Target, a helix-turn-helix protein from Jatrophihabitans: MQMRVRDLAALTAYVRLLGVSQRRLAGDAGVGHATVNHLLSGRRRHCSAETAAAIERALGCPSGLFFEPVDPVEARVLATRRVTR

Starting antibody Fv: VH: EVQLVESGGGLVQPGGSLRLSCAASGFTYNNNETHWVRQAPGKGLEWVASIHPLFGSTSYADSVKGRFTISADTSKNTAYLQMNSLRAEDTAVYYCARTGAGRYSISHPYSGAALTYWGQGTLVTVSS VL: DIQMTQSPSSLSASVGDRVTITCRASQSVKRFLAWYQQKPGKAPKLLIYSASNLQSGVPSRFSGSRSGTDFTLTISSLQPEDFATYYCQQSLALPWTFGQGTKVEIK

Co-folded model of the target and the binder:
């Protein structure tokens, strides 16, 4: 299942409020540093449900606060774009 | 000294209601999530519900959705589990438990969302 | 829901033995796995968090490891006070789920 960043500004502001580095957040979540960097910069809006859950657990926030499921049509489009890019 | 103390357990008939309390003391931070975990006699552990102290968001196991409500009163350092429409299968020892300090301070270790603190439990028996 | 399959369901061992308990997740939980010890009539006690981190006050004979979705709790030299039931638990996704438990009996 694919997830998307619900509100990038809210996510970025919360990470800044915590003062946690992107590298430490990635380590605590067990996610690649590049993935965290791209999600927080807006270069990437989507990730797996596993990655979204891991980031939220590492942030210590409620499930679903910063990430939401994509609909089936959008998920299909995202799958074809991975092949081309 | 960190403590969690459950109260409010007892014997209740099917269809009845009970309210459990979880009084907390000795916690330095206000960002520990509170969870209820139950254990039927001779059985394993089952997660029931959680509440986030700062966001107030709640979550429930499917087996209790619509019947149980978790809440908290921060002024009393107490969480509650309101249990309605009780069934025989709700018979268990109910533990309240809390996570270690969450990621609300860079000066504290990330706990991995583990249940670091546990009360001693309160018994709920649902029987006619 | 993520199922946690724990094995064995019970075991008997002698003081000094190396004991290994396994927990398998039905899908990735990353490192969001904890181990608890529960003695009869008592609340569970956290032993290991984040798959391999030893909780403060827990004897160093306890350790945890991860290989993909397989997790292991090891007691390097079993002591009489280690008679208990052990549970693994994932905390990546709600609902949080526990393994069925492993009862360790001292011969």
């Amino acid at each position: 299942m694919q997830m998307r960043v619900r509100d990038l500004a809210a996510l970025t502001a919360y990470v800044r409020l915590l003062g946690v580095s992107q590298r430490r957040l990635a380590g605590d979540a067990g996610v690649g540093h590049a993935t965290v960097n791209h999600l927080l910069s807006g270069r990437r809006r989507h990730c797996s449900a596993e990655t979204a859950a891991a980031i939220e657990r590492a942030l210590g926030c409620p499930s679903g606060l910063f990430f939401e499921p994509v609909d089936p049509v959008e998920a299909r489009v995202l799958a074809t774009r991975r092949v081309t890019r | 000294e960190v403590q969690l103390v459950e109260s409010g357990g007892g014997l209740v008939q099917p269809g009845g209601s009970l309210r459990l309390s979880c009084a907390a003391s000795g916690f330095t931070y206000n960002n520990n999530e509170t969870h209820w975990v139950r254990q039927a006699p001779g059985k394993g552990l089952e997660w029931v519900a959680s509440i986030h102290p700062l966001f107030g968001s709640t979550s429930y196991a499917d087996s209790v959705k619509g019947r149980f409500t978790i809440s908290a009163d921060t002024s009393k350092n107490t969480a509650y589990l309101q249990m309605n429409s009780l069934r025989a299968e709700d018979t268990a020892v109910y533990y309240c438990a809390r996570t270690g300090a969450g990621r609300y301070s860079i000066s504290h270790p990330y706990s991995g969302a583990a249940l670091t603190y546990w009360g001693q439990g309160t018994l709920v028996t649902v029987s006619s | 829901d993520i199922q946690m399959t724990q094995s064995p369901s019970s075991l008997s061992a002698s003081v000094g033995d190396r004991v290994t308990i396994t927990c398998r997740a039905s899908q990735s939980v990353k490192r969001f796995l904890a181990w608890y010890q529960q003695k009869p009539g008592k609340a569970p006690k956290l032993l290991i968090y984040s798959a391999s981190n030893l909780q403060s006050g827990v004897p160093s004979r306890f350790s945890g490891s991860r290989s993909g979705t397989d997790f292991t709790l090891t007691i390097s030299s079993l002591q009489p006070e280690d008679f208990a039931t052990y549970y693994c638990q994932q905390s990546l996704a709600l609902p949080w789920t526990f393994g069925q438990g492993t009862k360790v009996e001292i011969k």

The site was largely helical, taking in target residues from Tyr14 to Ala29 and from Ala49 to Leu59, along with loop residues such as Val20, Gly60, Cys61 and Pro62. It mixed small and nonpolar side chains with the charges of Arg24, Asp28, Glu50 and Arg57. Numbering runs sequentially along each chain rather than by an antibody scheme. All structures and binding effects described here were computed, not measured.

## Candidate 1

Light-chain K30L+L94F replaced a CDR-L1 lysine lying against target Glu50 and a CDR-L3 leucine that grazed target Ser63. The candidate was predicted to bind much more weakly than the starting design. Leu30 still met Glu50, while Phe94 only brushed target Arg57. Losing a positive charge beside Glu50 may have hurt, but either swap could have been responsible.

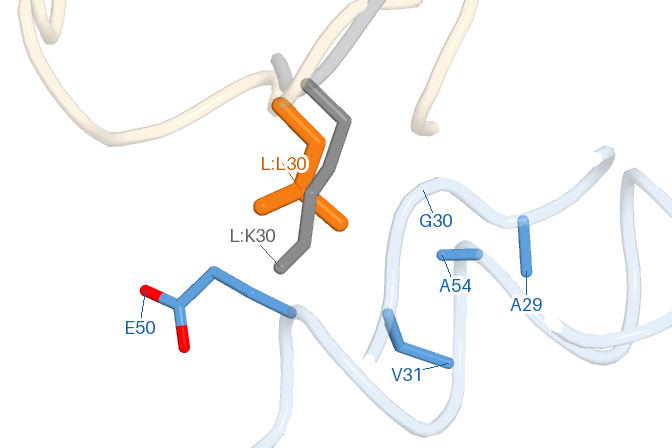
Light-chain K30L near target Glu50 and Ala54, with the old side chain in gray, the new one in orange and target residues in blue. Here and below, any dashes link polar atoms that lie close in one sampled model; the text counts only contacts that most of the models share.

## Candidate 2

Heavy-chain E33L removed the CDR-H1 glutamate that formed a salt bridge with target Arg57. Predicted binding was far weaker, and the model could not place the antibody reliably. Leucine cannot pair with arginine's charge, which suggests that the bridge helped anchor the complex.

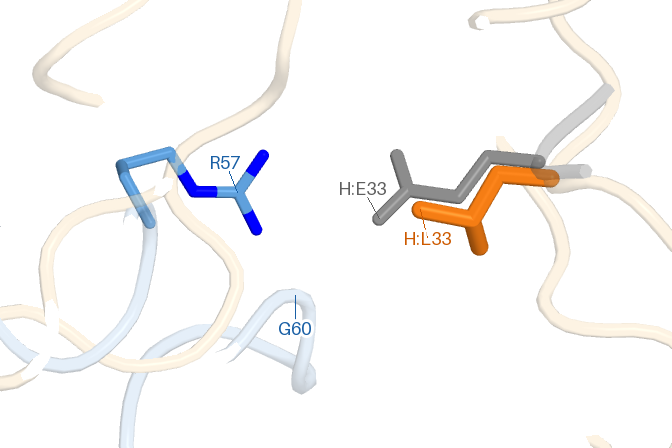
Heavy-chain E33L, overlaid on the earlier pose, with target Arg57 and Gly60.

## Candidate 3

Heavy-chain Y104W enlarged a CDR-H3 aromatic residue that had only slight contact with target Leu18. Predicted binding was essentially unchanged, and the swap was not kept. Tryptophan also just skimmed Leu18, so the bigger ring apparently found no extra surface to cover.

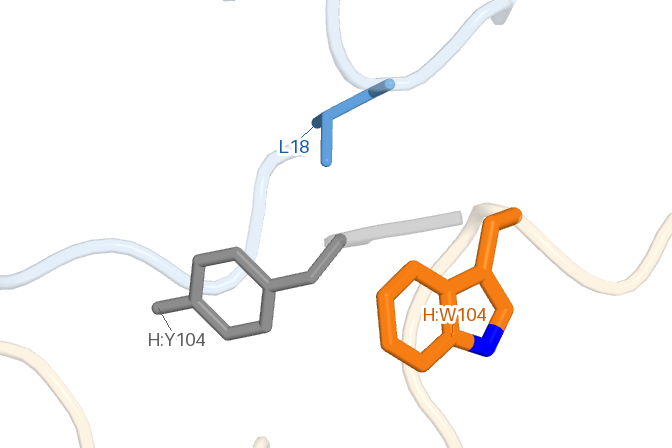
Heavy-chain Y104W beside target Leu18, with the old binder overlaid on the new pose.

## Candidate 4

Light-chain S28K lengthened a CDR-L1 serine at the fringe of target Glu50. This candidate was predicted to bind about as tightly as the starting design, which remained the running best. Lys28 settled against Glu50, and light-chain Ser91 and Trp96 picked up contacts with target Arg57. These additions brought no evident benefit, and the contacts alone do not say why.

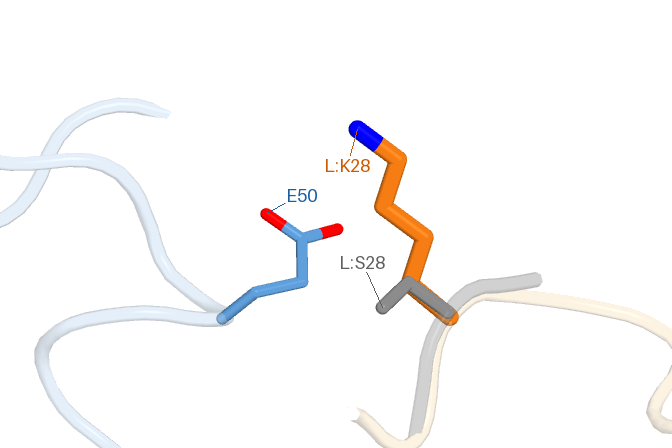
Light-chain S28K next to target Glu50.

## Candidate 5

Heavy-chain Y104W+Y110F altered CDR-H3 at Tyr104, which brushed target Leu18, and at Tyr110, which rested on target Asp28 and Ala58. The pair made little difference to predicted binding and was set aside. Trp104 stayed marginal, while Phe110 kept the tyrosine's contacts and also reached target Arg57. The hydroxyl of Tyr110 therefore seemed dispensable.

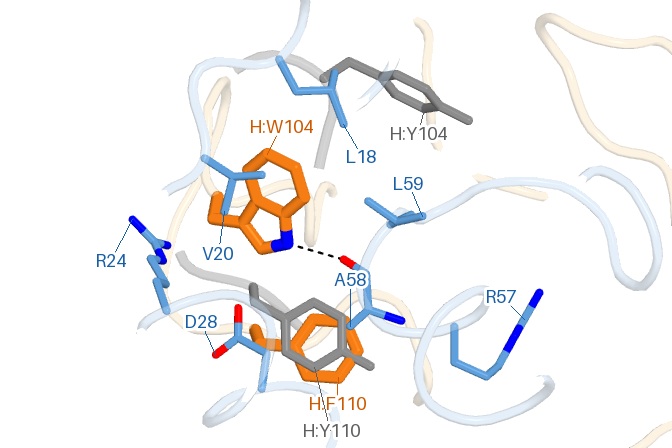
Heavy-chain Y104W+Y110F among target Leu18, Asp28, Arg57 and Ala58.

## Candidate 6

Light-chain S28D+K30Q changed the serine that grazed target Glu50 and the lysine that lay against it. The result was predicted to bind far more weakly, with no dependable placement on the target. Adding an acid and removing a base made CDR-L1 more negative beside a glutamate. Repulsion was a plausible cause, though neither swap was tested alone.

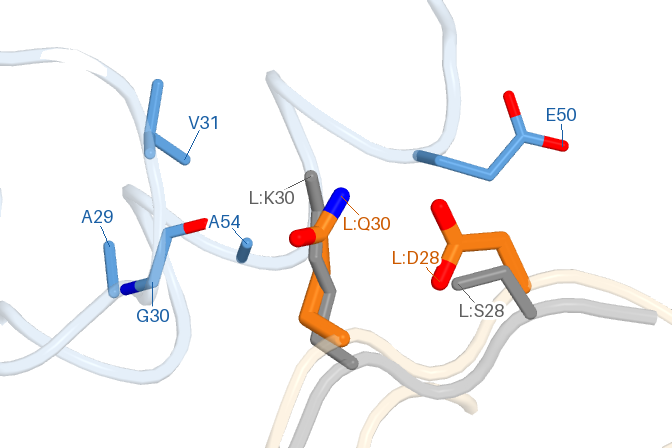
Light-chain S28D+K30Q near target Val31, Glu50 and Ala54.

## Candidate 7

Heavy-chain A113E + light-chain L94H put polar side chains in place of residues that lightly touched target Arg57 and Ser63, respectively. Much weaker binding was predicted. Both new residues remained peripheral, and Glu113 formed no salt bridge with Arg57. Light-chain Ser91 and Trp96 gained contacts with that arginine, while heavy-chain His52 lost target Cys61 and heavy-chain Arg103 lost target Leu18. The interface apparently shifted, but the loss could not be assigned to either swap.

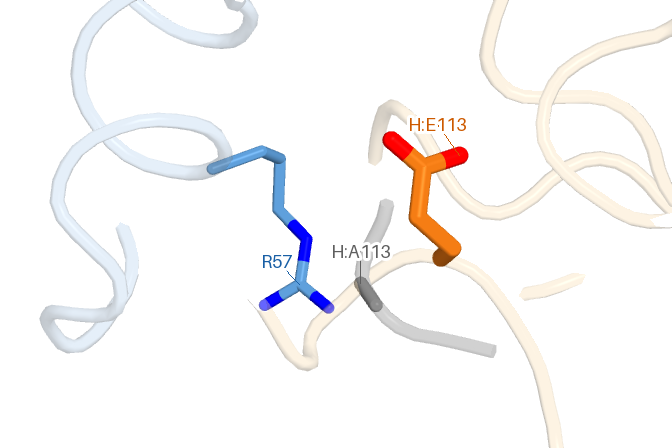
Heavy-chain A113E beside target Arg57.

## Candidate 8

Heavy-chain E33W exchanged the salt-bridge partner of target Arg57 for a large aromatic residue. The antibody was predicted to bind much more weakly, and its position became uncertain. Tryptophan can stack against arginine, but here it seemed no better than leucine as a substitute for the negative charge.

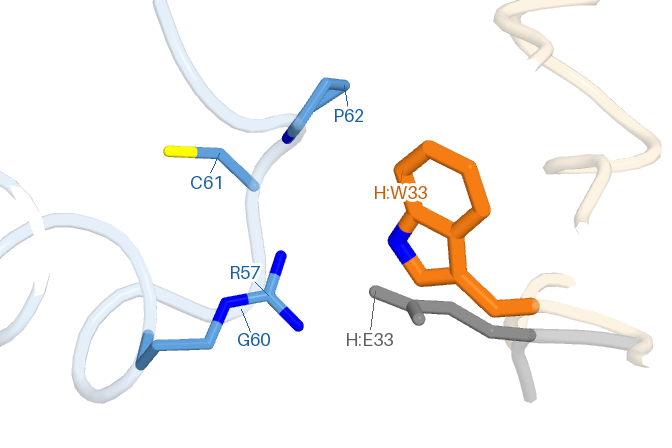
Heavy-chain E33W, overlaid on the earlier pose, with target Arg57, Gly60, Cys61 and Pro62.

## Candidate 9

Light-chain L92W replaced the CDR-L3 leucine seated on target Glu50, Ala53 and Ala54. Predicted binding weakened sharply, and no trustworthy arrangement emerged. Alanines let a partner come close to the helix backbone, and a rigid indole may have been too bulky for that close fit.

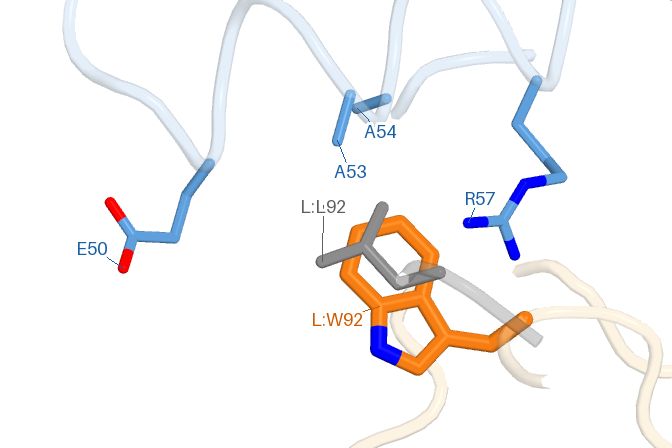
Light-chain L92W with target Glu50, Ala53, Ala54 and Arg57.

## Candidate 10

Light-chain F32T+L92Y changed Phe32, which covered target Ala29, Ala54 and Arg57, together with Leu92 on target Glu50, Ala53 and Ala54. This pair was predicted to bind far more weakly and gave no reliable model of the complex. Threonine offered much less nonpolar surface than phenylalanine, while tyrosine added bulk at position 92. Either could have spoiled the fit around Ala54.

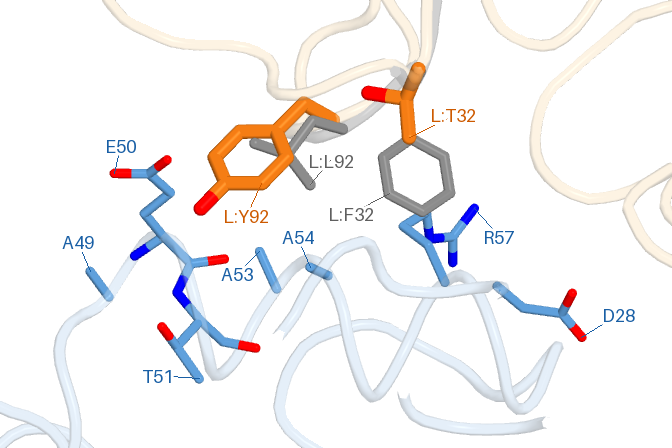
Light-chain F32T+L92Y, overlaid on the earlier pose, with target Glu50, Ala53, Ala54 and Arg57.

## Candidate 11

Light-chain F32M put a flexible side chain in place of the ring lying on target Ala29, Ala54 and Arg57. The prediction was for much weaker binding, without a well-defined placement. Since methionine is also nonpolar, the patch probably needed the broad, flat shape of phenylalanine as well as its hydrophobicity.

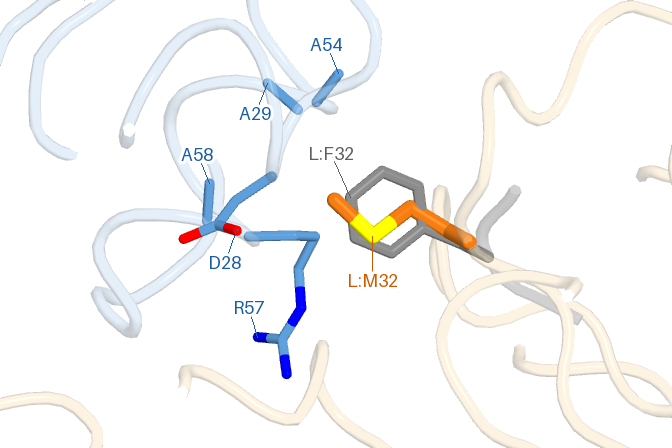
Light-chain F32M among target Ala29, Ala54, Arg57 and Ala58.

## Candidate 12

Light-chain S28R placed a long, basic side chain where serine had grazed target Glu50. Predicted binding stayed about level, so the starting design was still the running best. Arg28 lay against Glu50 and formed a salt bridge with it. Light-chain Lys30 gained target Val31, while heavy-chain Arg103 lost target Leu18. A bridge at the rim may earn little, because water already stabilizes both charges.

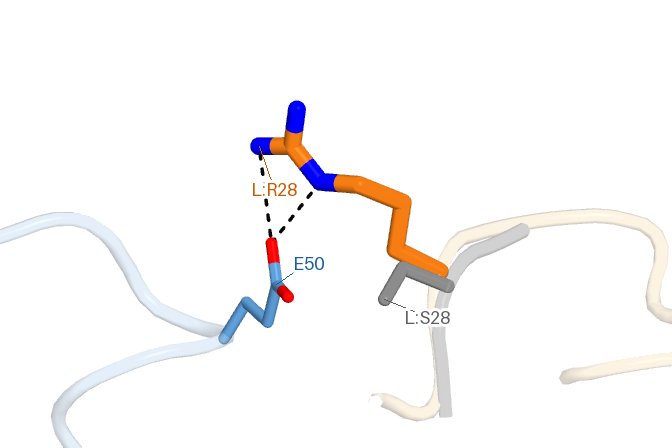
Light-chain S28R next to target Glu50.

## Candidate 13

Heavy-chain H52M + light-chain S28R combined the arginine swap near target Glu50 with a change in CDR-H2. There, His52 had hydrogen-bonded to the backbone of target Gly60 and rested on Cys61 and Pro62. The candidate was predicted to bind more tightly and became the running best, carrying both swaps forward.

Met52 gave up the hydrogen bond but stayed on Cys61 and Pro62, and Arg28 again bridged to Glu50. As S28R alone had made little difference, the gain probably came from methionine, by itself or in combination with the arginine. A pliable, nonpolar side chain may have suited this loop better than histidine.

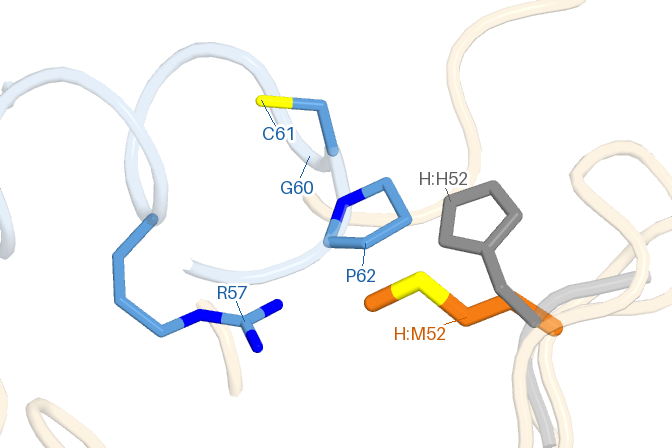
Heavy-chain H52M with target Arg57, Gly60, Cys61 and Pro62.

## Candidate 14

Heavy-chain Y104L + light-chain L92M was built on the new running best. In that model, Tyr104 lay against target Val20, Arg24 and Asp28 and hydrogen-bonded to Asp28 and the Ala58 backbone, while Leu92 sat on target Ala53 and Ala54. The pair was predicted to bind much more weakly, and its placement was unresolved. Leucine could not make the tyrosine's hydrogen bonds, and methionine lacked Leu92's branched shape, but the two effects could not be separated.

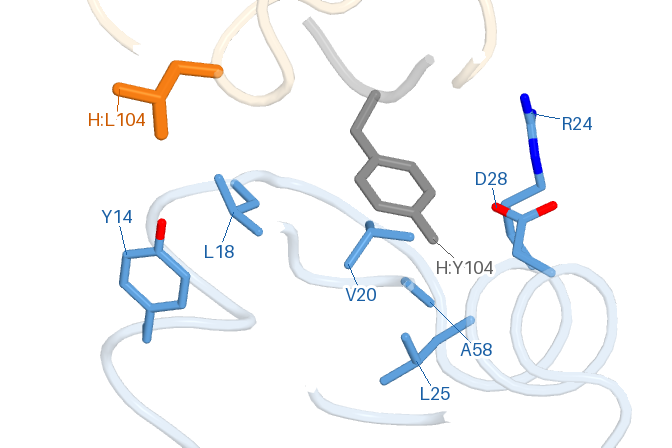
Heavy-chain Y104L, overlaid on the earlier pose, with target Val20, Arg24, Asp28 and Ala58.

## Candidate 15

Light-chain A93F enlarged a CDR-L3 alanine that had no consistent contact with the target. Tighter binding was predicted, and the swap joined the running best. Phe93 spread over target Ala49, Glu50 and Ala53, and neighboring light-chain Leu92 regained contact with Glu50. The ring probably helped by covering unused helix surface, including alanine methyl groups and the nonpolar stem of the glutamate.

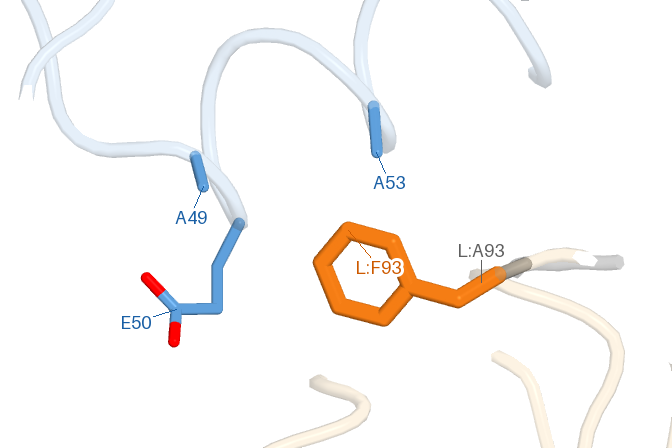
Light-chain A93F beside target Ala49, Glu50 and Ala53.

## Candidate 16

Heavy-chain E33W was tried on the updated running best, where Glu33 still paired with target Arg57. It was predicted to bind more weakly, though the drop was less severe than in candidate 8. Trp33 hydrogen-bonded to the backbone of target Gly60 and touched Pro62, and the light-chain Leu92 backbone gained a hydrogen bond to Arg57. However, heavy-chain Met52 lost Cys61 and Pro62, and light-chain Arg31 lost its hydrogen bond to the target Gly27 backbone. Tryptophan seemed to displace a useful neighbor as well as forfeiting the salt bridge.

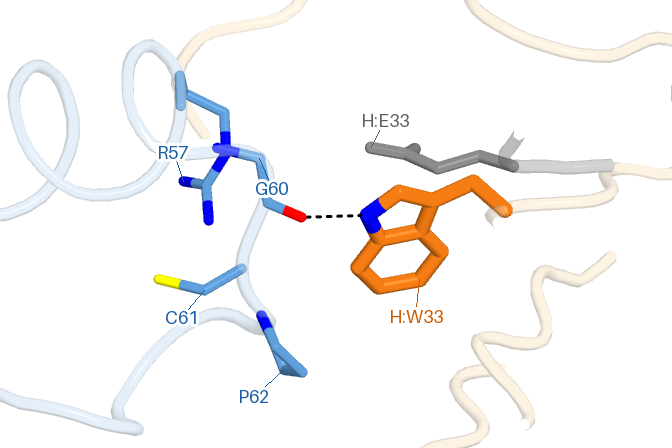
Heavy-chain E33W with target Arg57, Gly60, Cys61 and Pro62.

## Candidate 17

Heavy-chain Y104Q+S111G changed CDR-H3 at Tyr104, which touched target Val20, Arg24, Asp28 and Ala58 and hydrogen-bonded to the Ala58 backbone, and at Ser111, which had no lasting contact. The candidate was predicted to bind about as well as the running best and was not adopted. Neither new residue engaged the target consistently. Unless glycine compensated, Tyr104 contributed less than its contacts implied, which shifted suspicion in candidate 14 toward light-chain L92M.

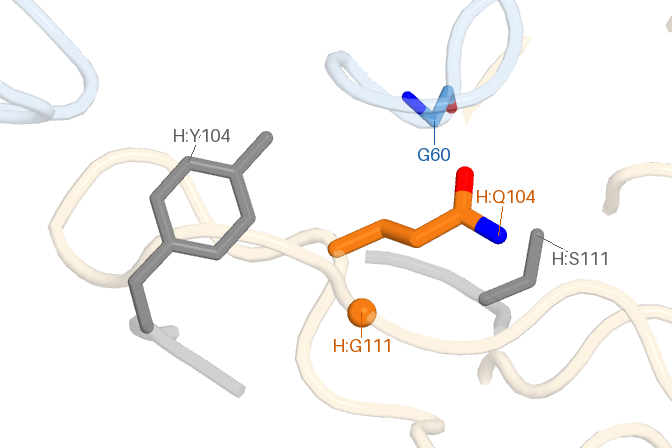
Heavy-chain Y104Q+S111G near target Gly60, with the old binder overlaid on the new pose.

## Candidate 18

Light-chain L92F put a ring in place of the leucine on target Glu50, Ala53 and Ala54. The swap was predicted to weaken binding and was dropped. Phe92 kept those contacts and added target Arg57, while light-chain Arg28 bridged to Glu50 and Lys30 reached target Gly30. Meanwhile, light-chain Phe93 lost Ala49 and Glu50, and Arg31 lost its hydrogen bond to target Gly27. The larger residue probably pushed its neighbor off the helix.

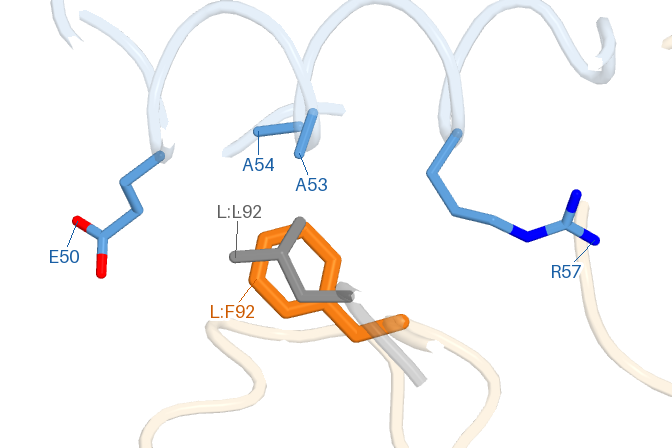
Light-chain L92F with target Glu50, Ala53, Ala54 and Arg57.

## Final design and target preferences

The best design overall was candidate 15: VH: EVQLVESGGGLVQPGGSLRLSCAASGFTYNNNETHWVRQAPGKGLEWVASIMPLFGSTSYADSVKGRFTISADTSKNTAYLQMNSLRAEDTAVYYCARTGAGRYSISHPYSGAALTYWGQGTLVTVSS VL: DIQMTQSPSSLSASVGDRVTITCRASQRVKRFLAWYQQKPGKAPKLLIYSASNLQSGVPSRFSGSRSGTDFTLTISSLQPEDFATYYCQQSLFLPWTFGQGTKVEIK

It carried heavy-chain H52M and light-chain S28R+A93F, had a confidently modelled interface, and was predicted to bind far more tightly than the starting antibody.

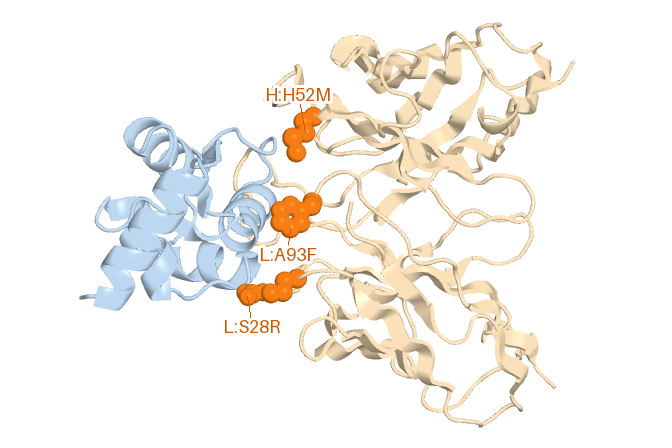
The whole final complex, with the target in pale blue, the binder in pale orange and side chains that differ from the start as orange spheres.

The predictions favored an acidic partner for target Arg57, supplied by heavy-chain Glu33, with closely fitted nonpolar residues nearby. On the light chain, that meant a flat ring at position 32 over target Ala29, Ala54 and Arg57, leucine at 92 on Ala53 and Ala54, and phenylalanine at 93 extending toward Ala49. On the heavy chain, methionine at 52 appeared to suit target Cys61 and Pro62, alongside Phe55, which was never varied.

Basic residues were compatible with target Glu50, although adding one at light-chain 28 did little alone. Heavy-chain 104 tolerated tryptophan and, together with S111G, glutamine, while heavy-chain 110 appeared to accept phenylalanine.

The predictions argued against removing the charge at heavy-chain 33, the ring at light-chain 32 or the compact leucine at light-chain 92. Replacing light-chain Lys30 or Leu94 also looked unfavorable, though both were changed only in pairs. Added bulk was favored where it covered free helix surface, and disfavored where it displaced an already well-seated neighbor.